# Mutating a minibinder against a DUF6156 family protein

The target is a DUF6156 family protein from Methylovulum.

Target sequence: MNDKPLMNDTTARYFLSYSSVKLPLKLVNEITEADLNYRNFYYRGYYDAAGQLLHCQKIVYNEEASEHHYRYDENGMLVWAQISEDDEVREIDL

Starting binder: NEEIEEEIEGLSEAGKAAVEDGKIILQEALLEFAANPSLKAKKKAARRSLKELKLTVKAIKKANLEQSEKNIAIRIVRGYEKQVEALLAQ

A model of the two together, with the target as the first chain:
Amino acid sequence: MNDKPLMNDTTARYFLSYSSVKLPLKLVNEITEADLNYRNFYYRGYYDAAGQLLHCQKIVYNEEASEHHYRYDENGMLVWAQISEDDEVREIDL
Amino acid sequence: NEEIEEEIEGLSEAGKAAVEDGKIILQEALLEFAANPSLKAKKKAARRSLKELKLTVKAIKKANLEQSEKNIAIRIVRGYEKQVEALLAQ
């Protein structure tokens, strides 16, 4: 239902890269908003209070190149992911 | 290598950032290539990275930088392109 449904009321965090292709992505090399002035490639991530990555976007020249959404069970295990890239959307049930 | 790192150190902050963007793209390409299970997936990721490196070169050409600095940065990033092209050739 909700177009921005994930209740990540939190401030976005920004990162230069990721360290593994396993899901959920592990974003690394955190930077500040001031650092964005020098970057054309970065990741914007949103975390819940438990520190789990709920949603992230790869930004390329101020445009979203891809987007990941994640859902976890009550034990913190990833149970669902959605990946949007190049006009393709795929869902992964775990 | 050491010689390339010295050249990078001599660039302006904007030039360093552009080269670092290229270096990160290459690192992700290598990670994706090693980790993806099929050749099709490996090459798809590599093609995306190559496109991003070409955008980086294009951005350097348009930047407000001295031409000598642009030449250095472009050469370095094109070296990264060659590495990604080698992945695609496998």

All structures and binding effects here are predicted by computation; none has been measured.

## Step 1: Glu28 to Phe, Leu31 to Gln

Q: In the starting binder, our working design, Glu28 hydrogen-bonds to target Ser17 and Tyr43, while Leu31 rests against target Tyr18, Ser19 and Ser20. What happens if they become Phe and Gln?

A: Predicted binding is much weaker, and no reliable complex emerges. Losing hydrogen bonds or hydrophobic packing could be responsible; the paired mutations leave that open.

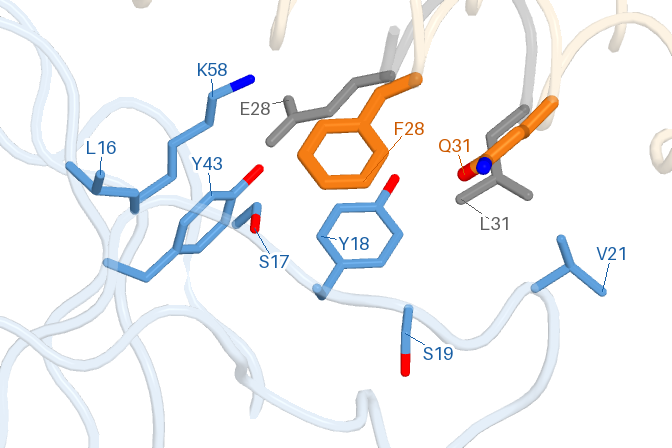
Glu28 to Phe and Leu31 to Gln near target Ser17, Tyr18 and Tyr43, with old side chains gray, new ones orange and target residues blue. The close-ups each come from a single predicted structure, whose polar contacts are dashed; only those that persist from model to model count as bonds in the text.

## Step 2: Leu31 to Phe

Q: Can a larger Phe replace binder Leu31 against target Tyr18, Ser19 and Ser20?

A: This is expected to hurt greatly. The ring meets target Ser19, Ser20 and Val21 but leaves Tyr18, and binder Glu32 loses Val21. This loop probably fits leucine's shape better.

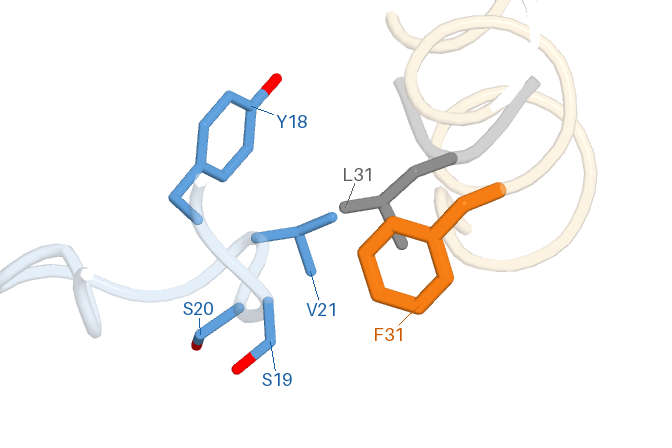
Leu31 to Phe beside target Tyr18, Ser19, Ser20 and Val21.

## Step 3: Asp21 to Met

Q: Binder Asp21 forms a salt bridge with target Arg39, hydrogen-bonds to the Asn40 backbone and touches Phe41. How does Met fare there?

A: The variant is far less likely to bind, by the model, and cannot be placed with confidence. Uncharged Met cannot form the salt bridge, a plausible cause.

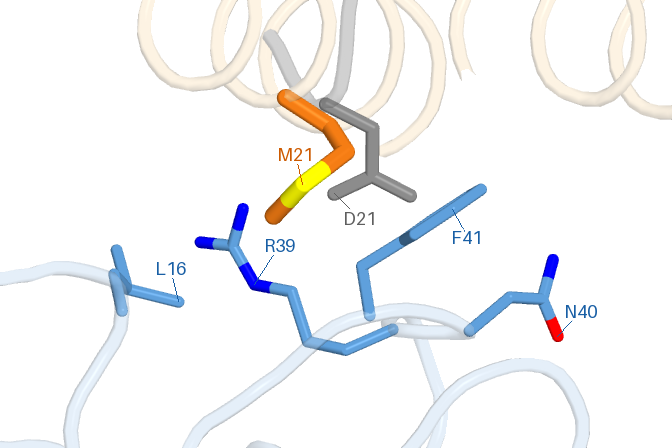
Asp21 to Met near target Arg39, Asn40 and Phe41.

## Step 4: Asp21 to Glu, Glu28 to Lys

Q: Suppose binder Asp21, paired with target Arg39, lengthens to Glu, while Glu28, bonded to target Ser17 and Tyr43, becomes Lys. What follows?

A: Predicted binding drops sharply, leaving the docking uncertain. The longer acid may fit poorly, or the lysine may repel target Lys58; neither is tested alone.

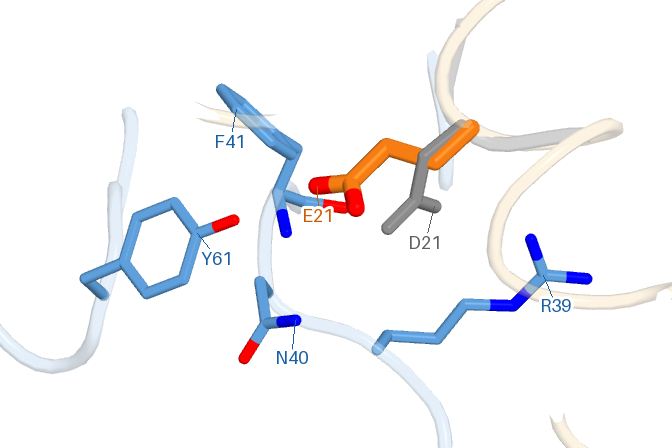
Asp21 to Glu, overlaid on the working design's pose, near target Arg39, Asn40 and Phe41.

## Step 5: Glu32 to Phe

Q: Binder Glu32 hydrogen-bonds to target Tyr18 and touches Val21. What does Phe do?

A: It is predicted to be harmless, but is not kept. Phe only grazes target Val21, while binder Glu28 and Arg48 gain salt bridges to target Lys58 and Asp86, perhaps offsetting the lost contacts.

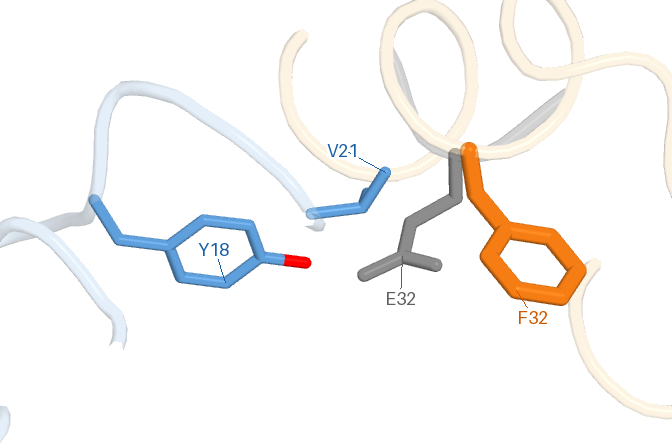
Glu32 to Phe beside target Tyr18 and Val21.

## Step 6: Arg48 to His

Q: Binder Arg48 pairs with target Glu85 but also lies near the target's positive Lys58. What if it becomes His?

A: Predicted binding hardly changes, and Arg stays. His makes only faint contact with target Glu85. Losing an attraction and a repulsion together may roughly balance out.

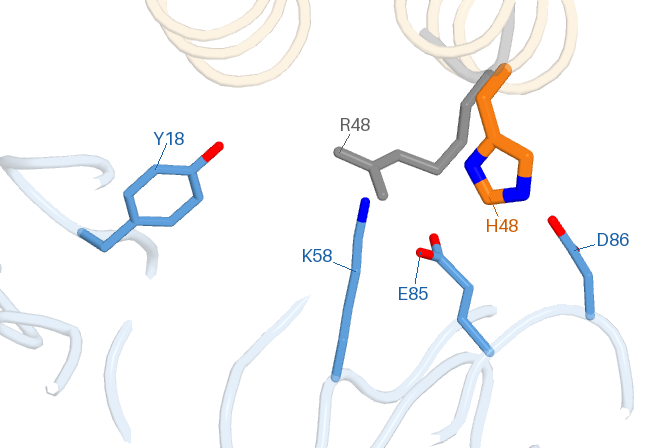
Arg48 to His near target Lys58 and Glu85.

## Step 7: Glu28 to Ser, Arg48 to Lys

Q: Binder Glu28 reaches target Ser17 and Tyr43, and Arg48 reaches target Glu85. What comes of shortening them to Ser and Lys?

A: Predicted binding is weaker. Lys keeps the salt bridge, whereas Ser touches target Tyr18 but loses both hydrogen bonds. That suggests position 28 as the cause without isolating it.

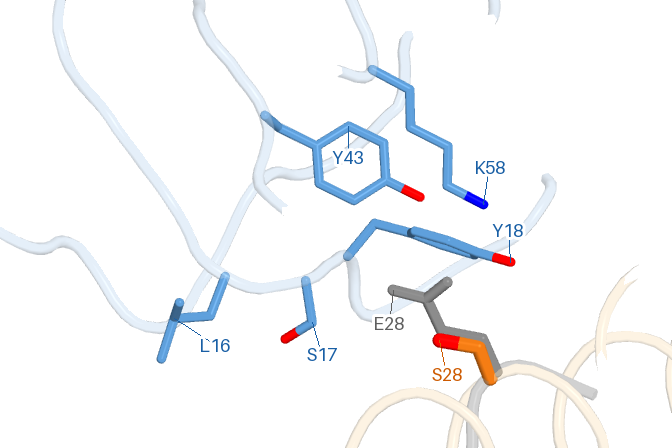
Glu28 to Ser near target Ser17, Tyr18 and Tyr43.

## Step 8: Ala17 to Val

Q: Binder Ala17 sits against target Tyr38. Does a bulkier Val change anything?

A: Modelled binding is about the same, so Ala remains. Val leans on target Arg39, but binder Asp21 and Glu28 lose hydrogen bonds to target Asn40 and Ser17, possibly cancelling any gain.

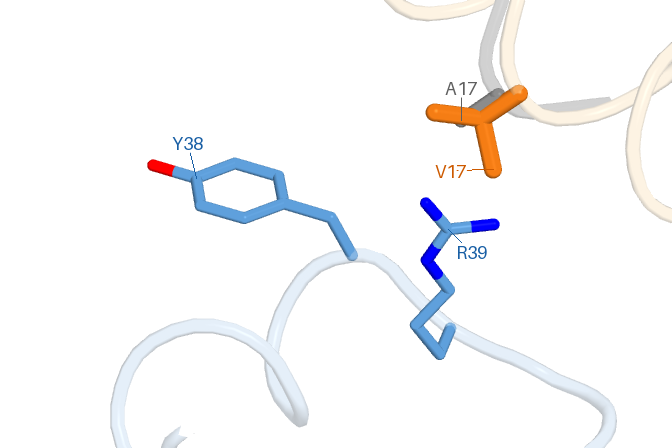
Ala17 to Val beside target Tyr38 and Arg39.

## Step 9: Thr56 to Phe

Q: Thr56, on the binder's third helix, just brushes target Phe41 and Tyr61. How does Phe do beside those rings?

A: It is predicted to be very harmful, with no dependable bound arrangement. The space may be too tight for a large, rigid ring.

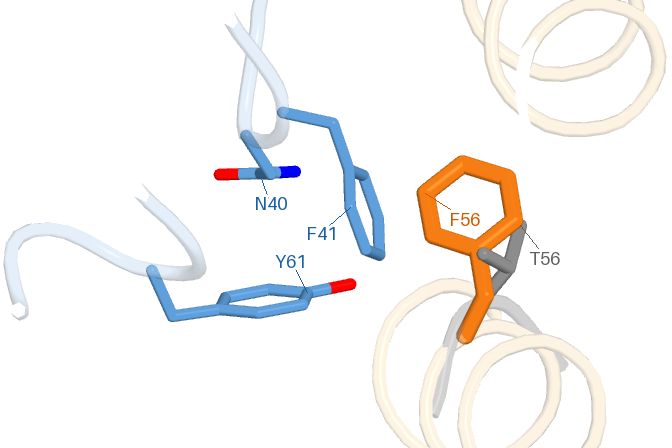
Thr56 to Phe, overlaid on the working design's pose, near target Phe41 and Tyr61.

## Step 10: Glu20 to Arg

Q: Binder Glu20 makes a salt bridge with target Arg39. What if Arg reverses its charge?

A: The mutation is expected to hurt. It puts a positive charge close to target Arg39, and hydrogen bonds to target Asn40 and Ser17 disappear. Repulsion may be unsettling the interface.

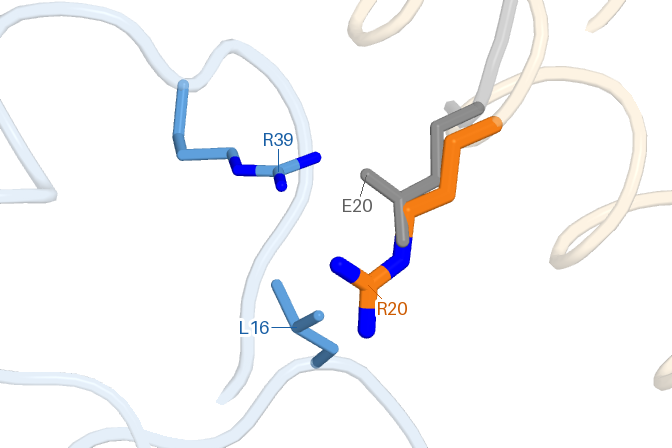
Glu20 to Arg near target Leu16 and Arg39.

## Step 11: Glu20 to Lys

Q: And if Lys replaces binder Glu20 opposite target Arg39?

A: Predicted binding holds about level; Glu is retained. Lys only skims target Leu16 and Arg39, and binder Glu28 gains a bridge to target Lys58. The original bridge thus seems dispensable, and arginine's cost probably reflects where its charge sits.

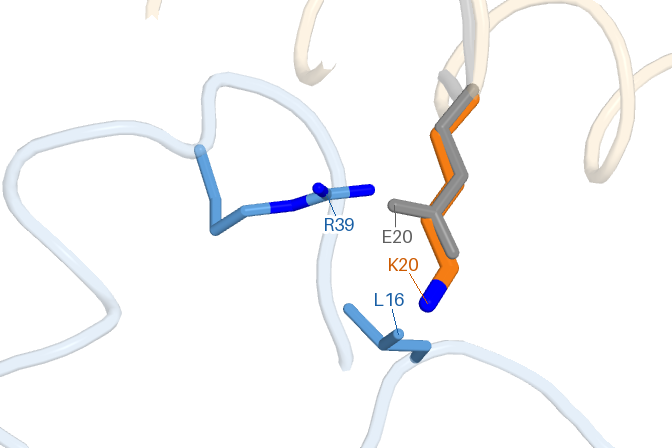
Glu20 to Lys near target Leu16 and Arg39.

## Step 12: Ile25 to Tyr

Q: Binder Ile25 lies against target Phe41. What happens with Tyr?

A: By the model, binding becomes much less likely, and no convincing complex forms. A compact hydrophobic residue probably fits where a long ring with a polar tip cannot.

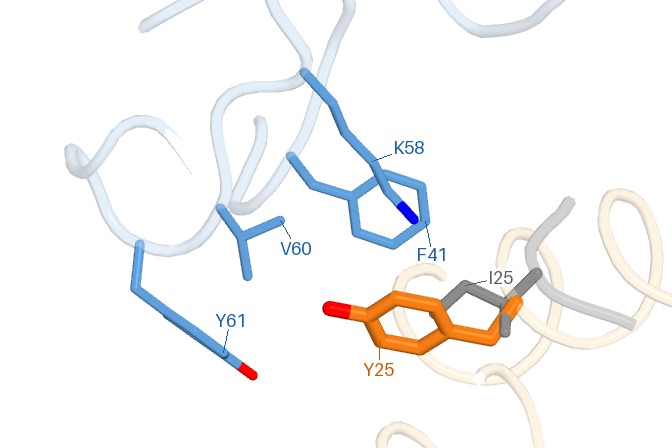
Ile25 to Tyr near target Phe41, Val60 and Tyr61.

## Step 13: Glu28 to Pro

Q: From the binder's second helix, Glu28 contacts target Ser17, Tyr18 and Tyr43. What about Pro?

A: Predicted binding is far weaker, with no trustworthy placement. Pro cannot make glutamate's hydrogen bonds and tends to break helices; either could explain this.

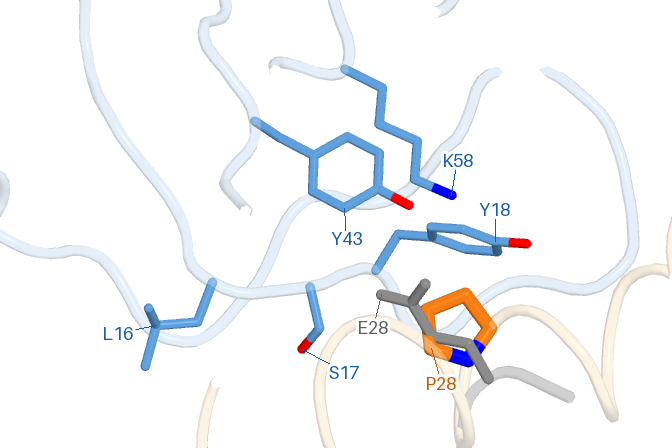
Glu28 to Pro near target Ser17, Tyr18 and Tyr43.

## Step 14: Ala14 to Glu

Q: Binder Ala14, early in the second helix, has no consistent target contact. Does changing it to Glu matter?

A: It is expected to help, and Glu14 enters the working design. The longer side chain reaches target Tyr38. With no new salt bridge, added packing is the likelier reason.

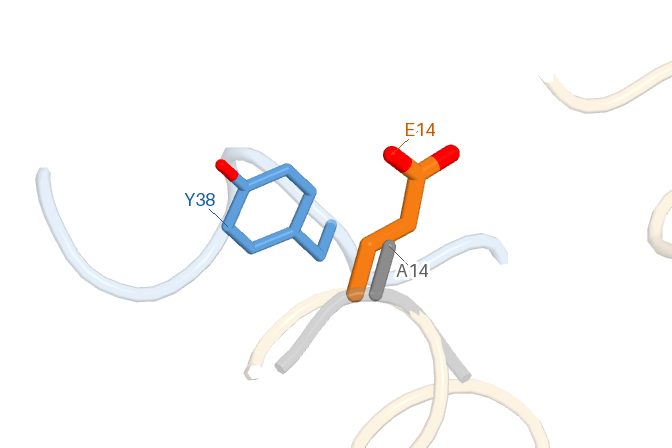
Ala14 to Glu beside target Tyr38.

## Step 15: Ala17 to Val

Q: With Glu14 present, binder Ala17 touches target Tyr38 and Arg39, its backbone hydrogen-bonding to the latter. How does Val fare now?

A: Predicted binding is stronger, and Val17 is carried forward. Val contacts both residues, and binder Glu13 now meets target Tyr38 too. Since this mutation was neutral before, its benefit appears to depend on Glu14.

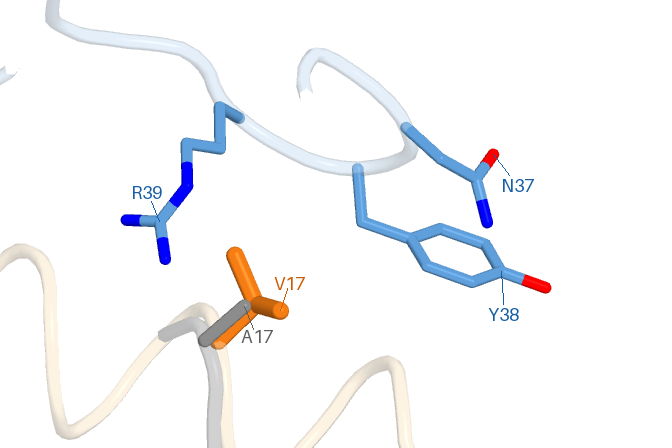
Ala17 to Val near target Asn37, Tyr38 and Arg39.

## Step 16: Val17 to Ala, Glu32 to Gln

Q: What if binder Val17, against target Tyr38 and Arg39, returns to Ala while Glu32, against target Tyr18 and Val21, becomes Gln?

A: The pair is predicted to be harmful. Ala keeps both partners and Gln still hydrogen-bonds to target Tyr18, but packing on target Ser19, Ser20 and Val21 diminishes. Step 15 suggests that losing Val contributes; Gln's share is unknown.

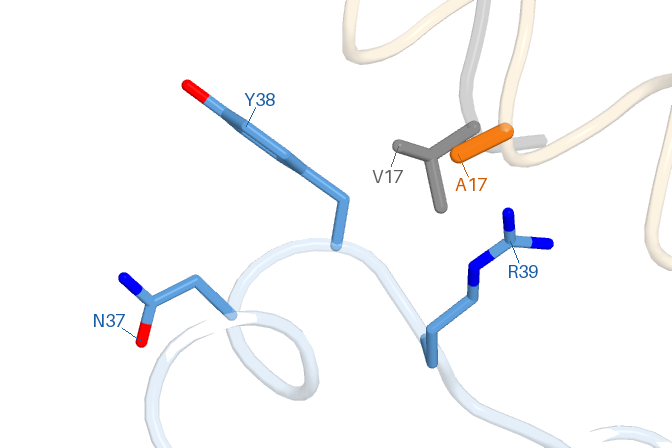
Val17 to Ala near target Asn37, Tyr38 and Arg39.

## Step 17: Glu52 to Arg

Q: Binder Glu52 touches target Phe41 and forms a salt bridge with Lys58. What does Arg do here?

A: Modelled binding is much weaker. Arg still meets target Phe41 but sets its positive charge against target Lys58. Repulsion in place of attraction likely outweighs new bridges elsewhere to target Asp86 and Glu88.

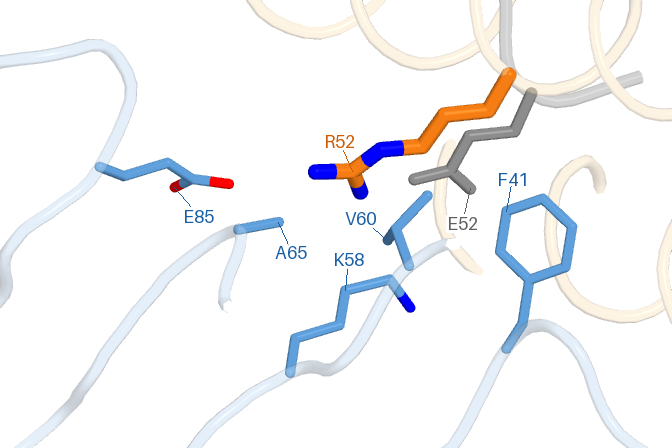
Glu52 to Arg near target Phe41 and Lys58.

## Step 18: Thr56 to Leu, Ala59 to His

Q: Binder Thr56 scarcely reaches target Phe41 and Tyr61, and Ala59 rests on that tyrosine. What if they become Leu and His?

A: This variant is more likely to bind, by the model, and becomes the working design. Leu settles against target Phe41, and His against Tyr61. Flexible Leu may fill space that Phe could not fit, though neither mutation can be credited alone.

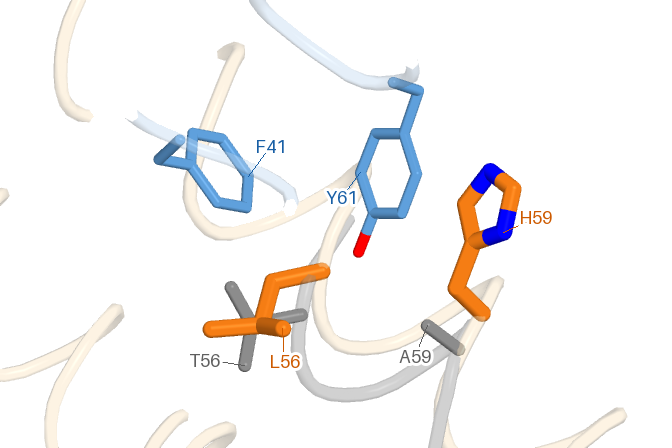
Thr56 to Leu and Ala59 to His beside target Phe41 and Tyr61.

## Step 19: Leu31 to Ile, Arg48 to Leu

Q: Binder Leu31 touches target Tyr18 and Ser19, while Arg48 now bonds to target Tyr18 and Glu85. How do Ile and Leu compare?

A: Together they are expected to hurt badly and are not adopted. Ile makes only glancing contact with the target loop, and Leu48 finds no steady partner. Both loosen the hold on target Tyr18, so either may contribute.

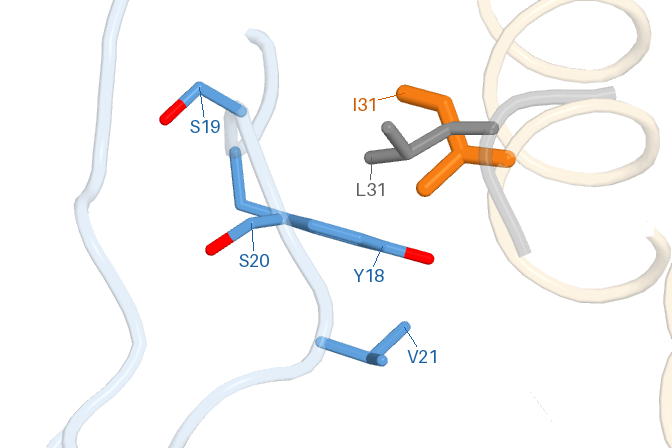
Leu31 to Ile beside target Tyr18, Ser19, Ser20 and Val21.

## What this target wants from a binder

The best design carries Ala14 to Glu, Ala17 to Val, Thr56 to Leu and Ala59 to His, and its predicted binding is much stronger than the starting binder's.

Final sequence: NEEIEEEIEGLSEEGKVAVEDGKIILQEALLEFAANPSLKAKKKAARRSLKELKLLVKHIKKANLEQSEKNIAIRIVRGYEKQVEALLAQ

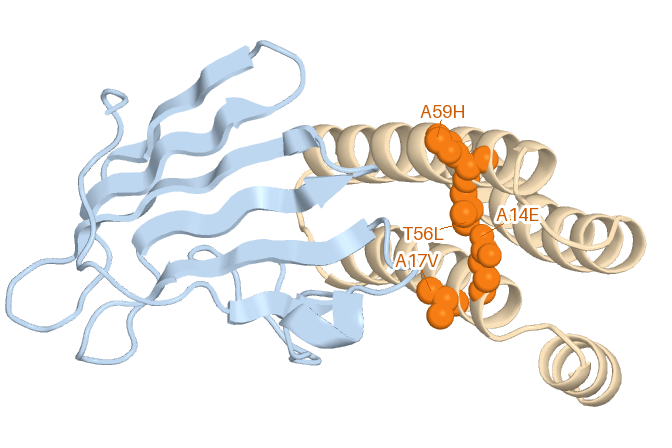
The whole final complex, with the target pale blue, the binder pale orange and mutated side chains as orange spheres.

The predictions favor keeping acids at binder positions 21, 28 and 52: Asp21 facing target Arg39, Glu28 reaching target Tyr43 and Lys58, and Glu52 pairing with that same lysine. They also favor medium-sized aliphatic side chains, with binder Ile25 on target Phe41 and binder Leu31 on the target's Tyr18 loop.

The predicted gains come with modest additions of packing: binder Glu14 with Val17 around target Tyr38, and binder Leu56 with His59 over target Phe41 and Tyr61. Binder positions 20, 32 and 48 look more forgiving, accepting Lys, Phe and His respectively.

The predictions argue against large aromatic rings at binder positions 25, 31 and 56, Met at 21, Pro at 28, and Arg at 20 or 52, where it faces the target's own positive charges.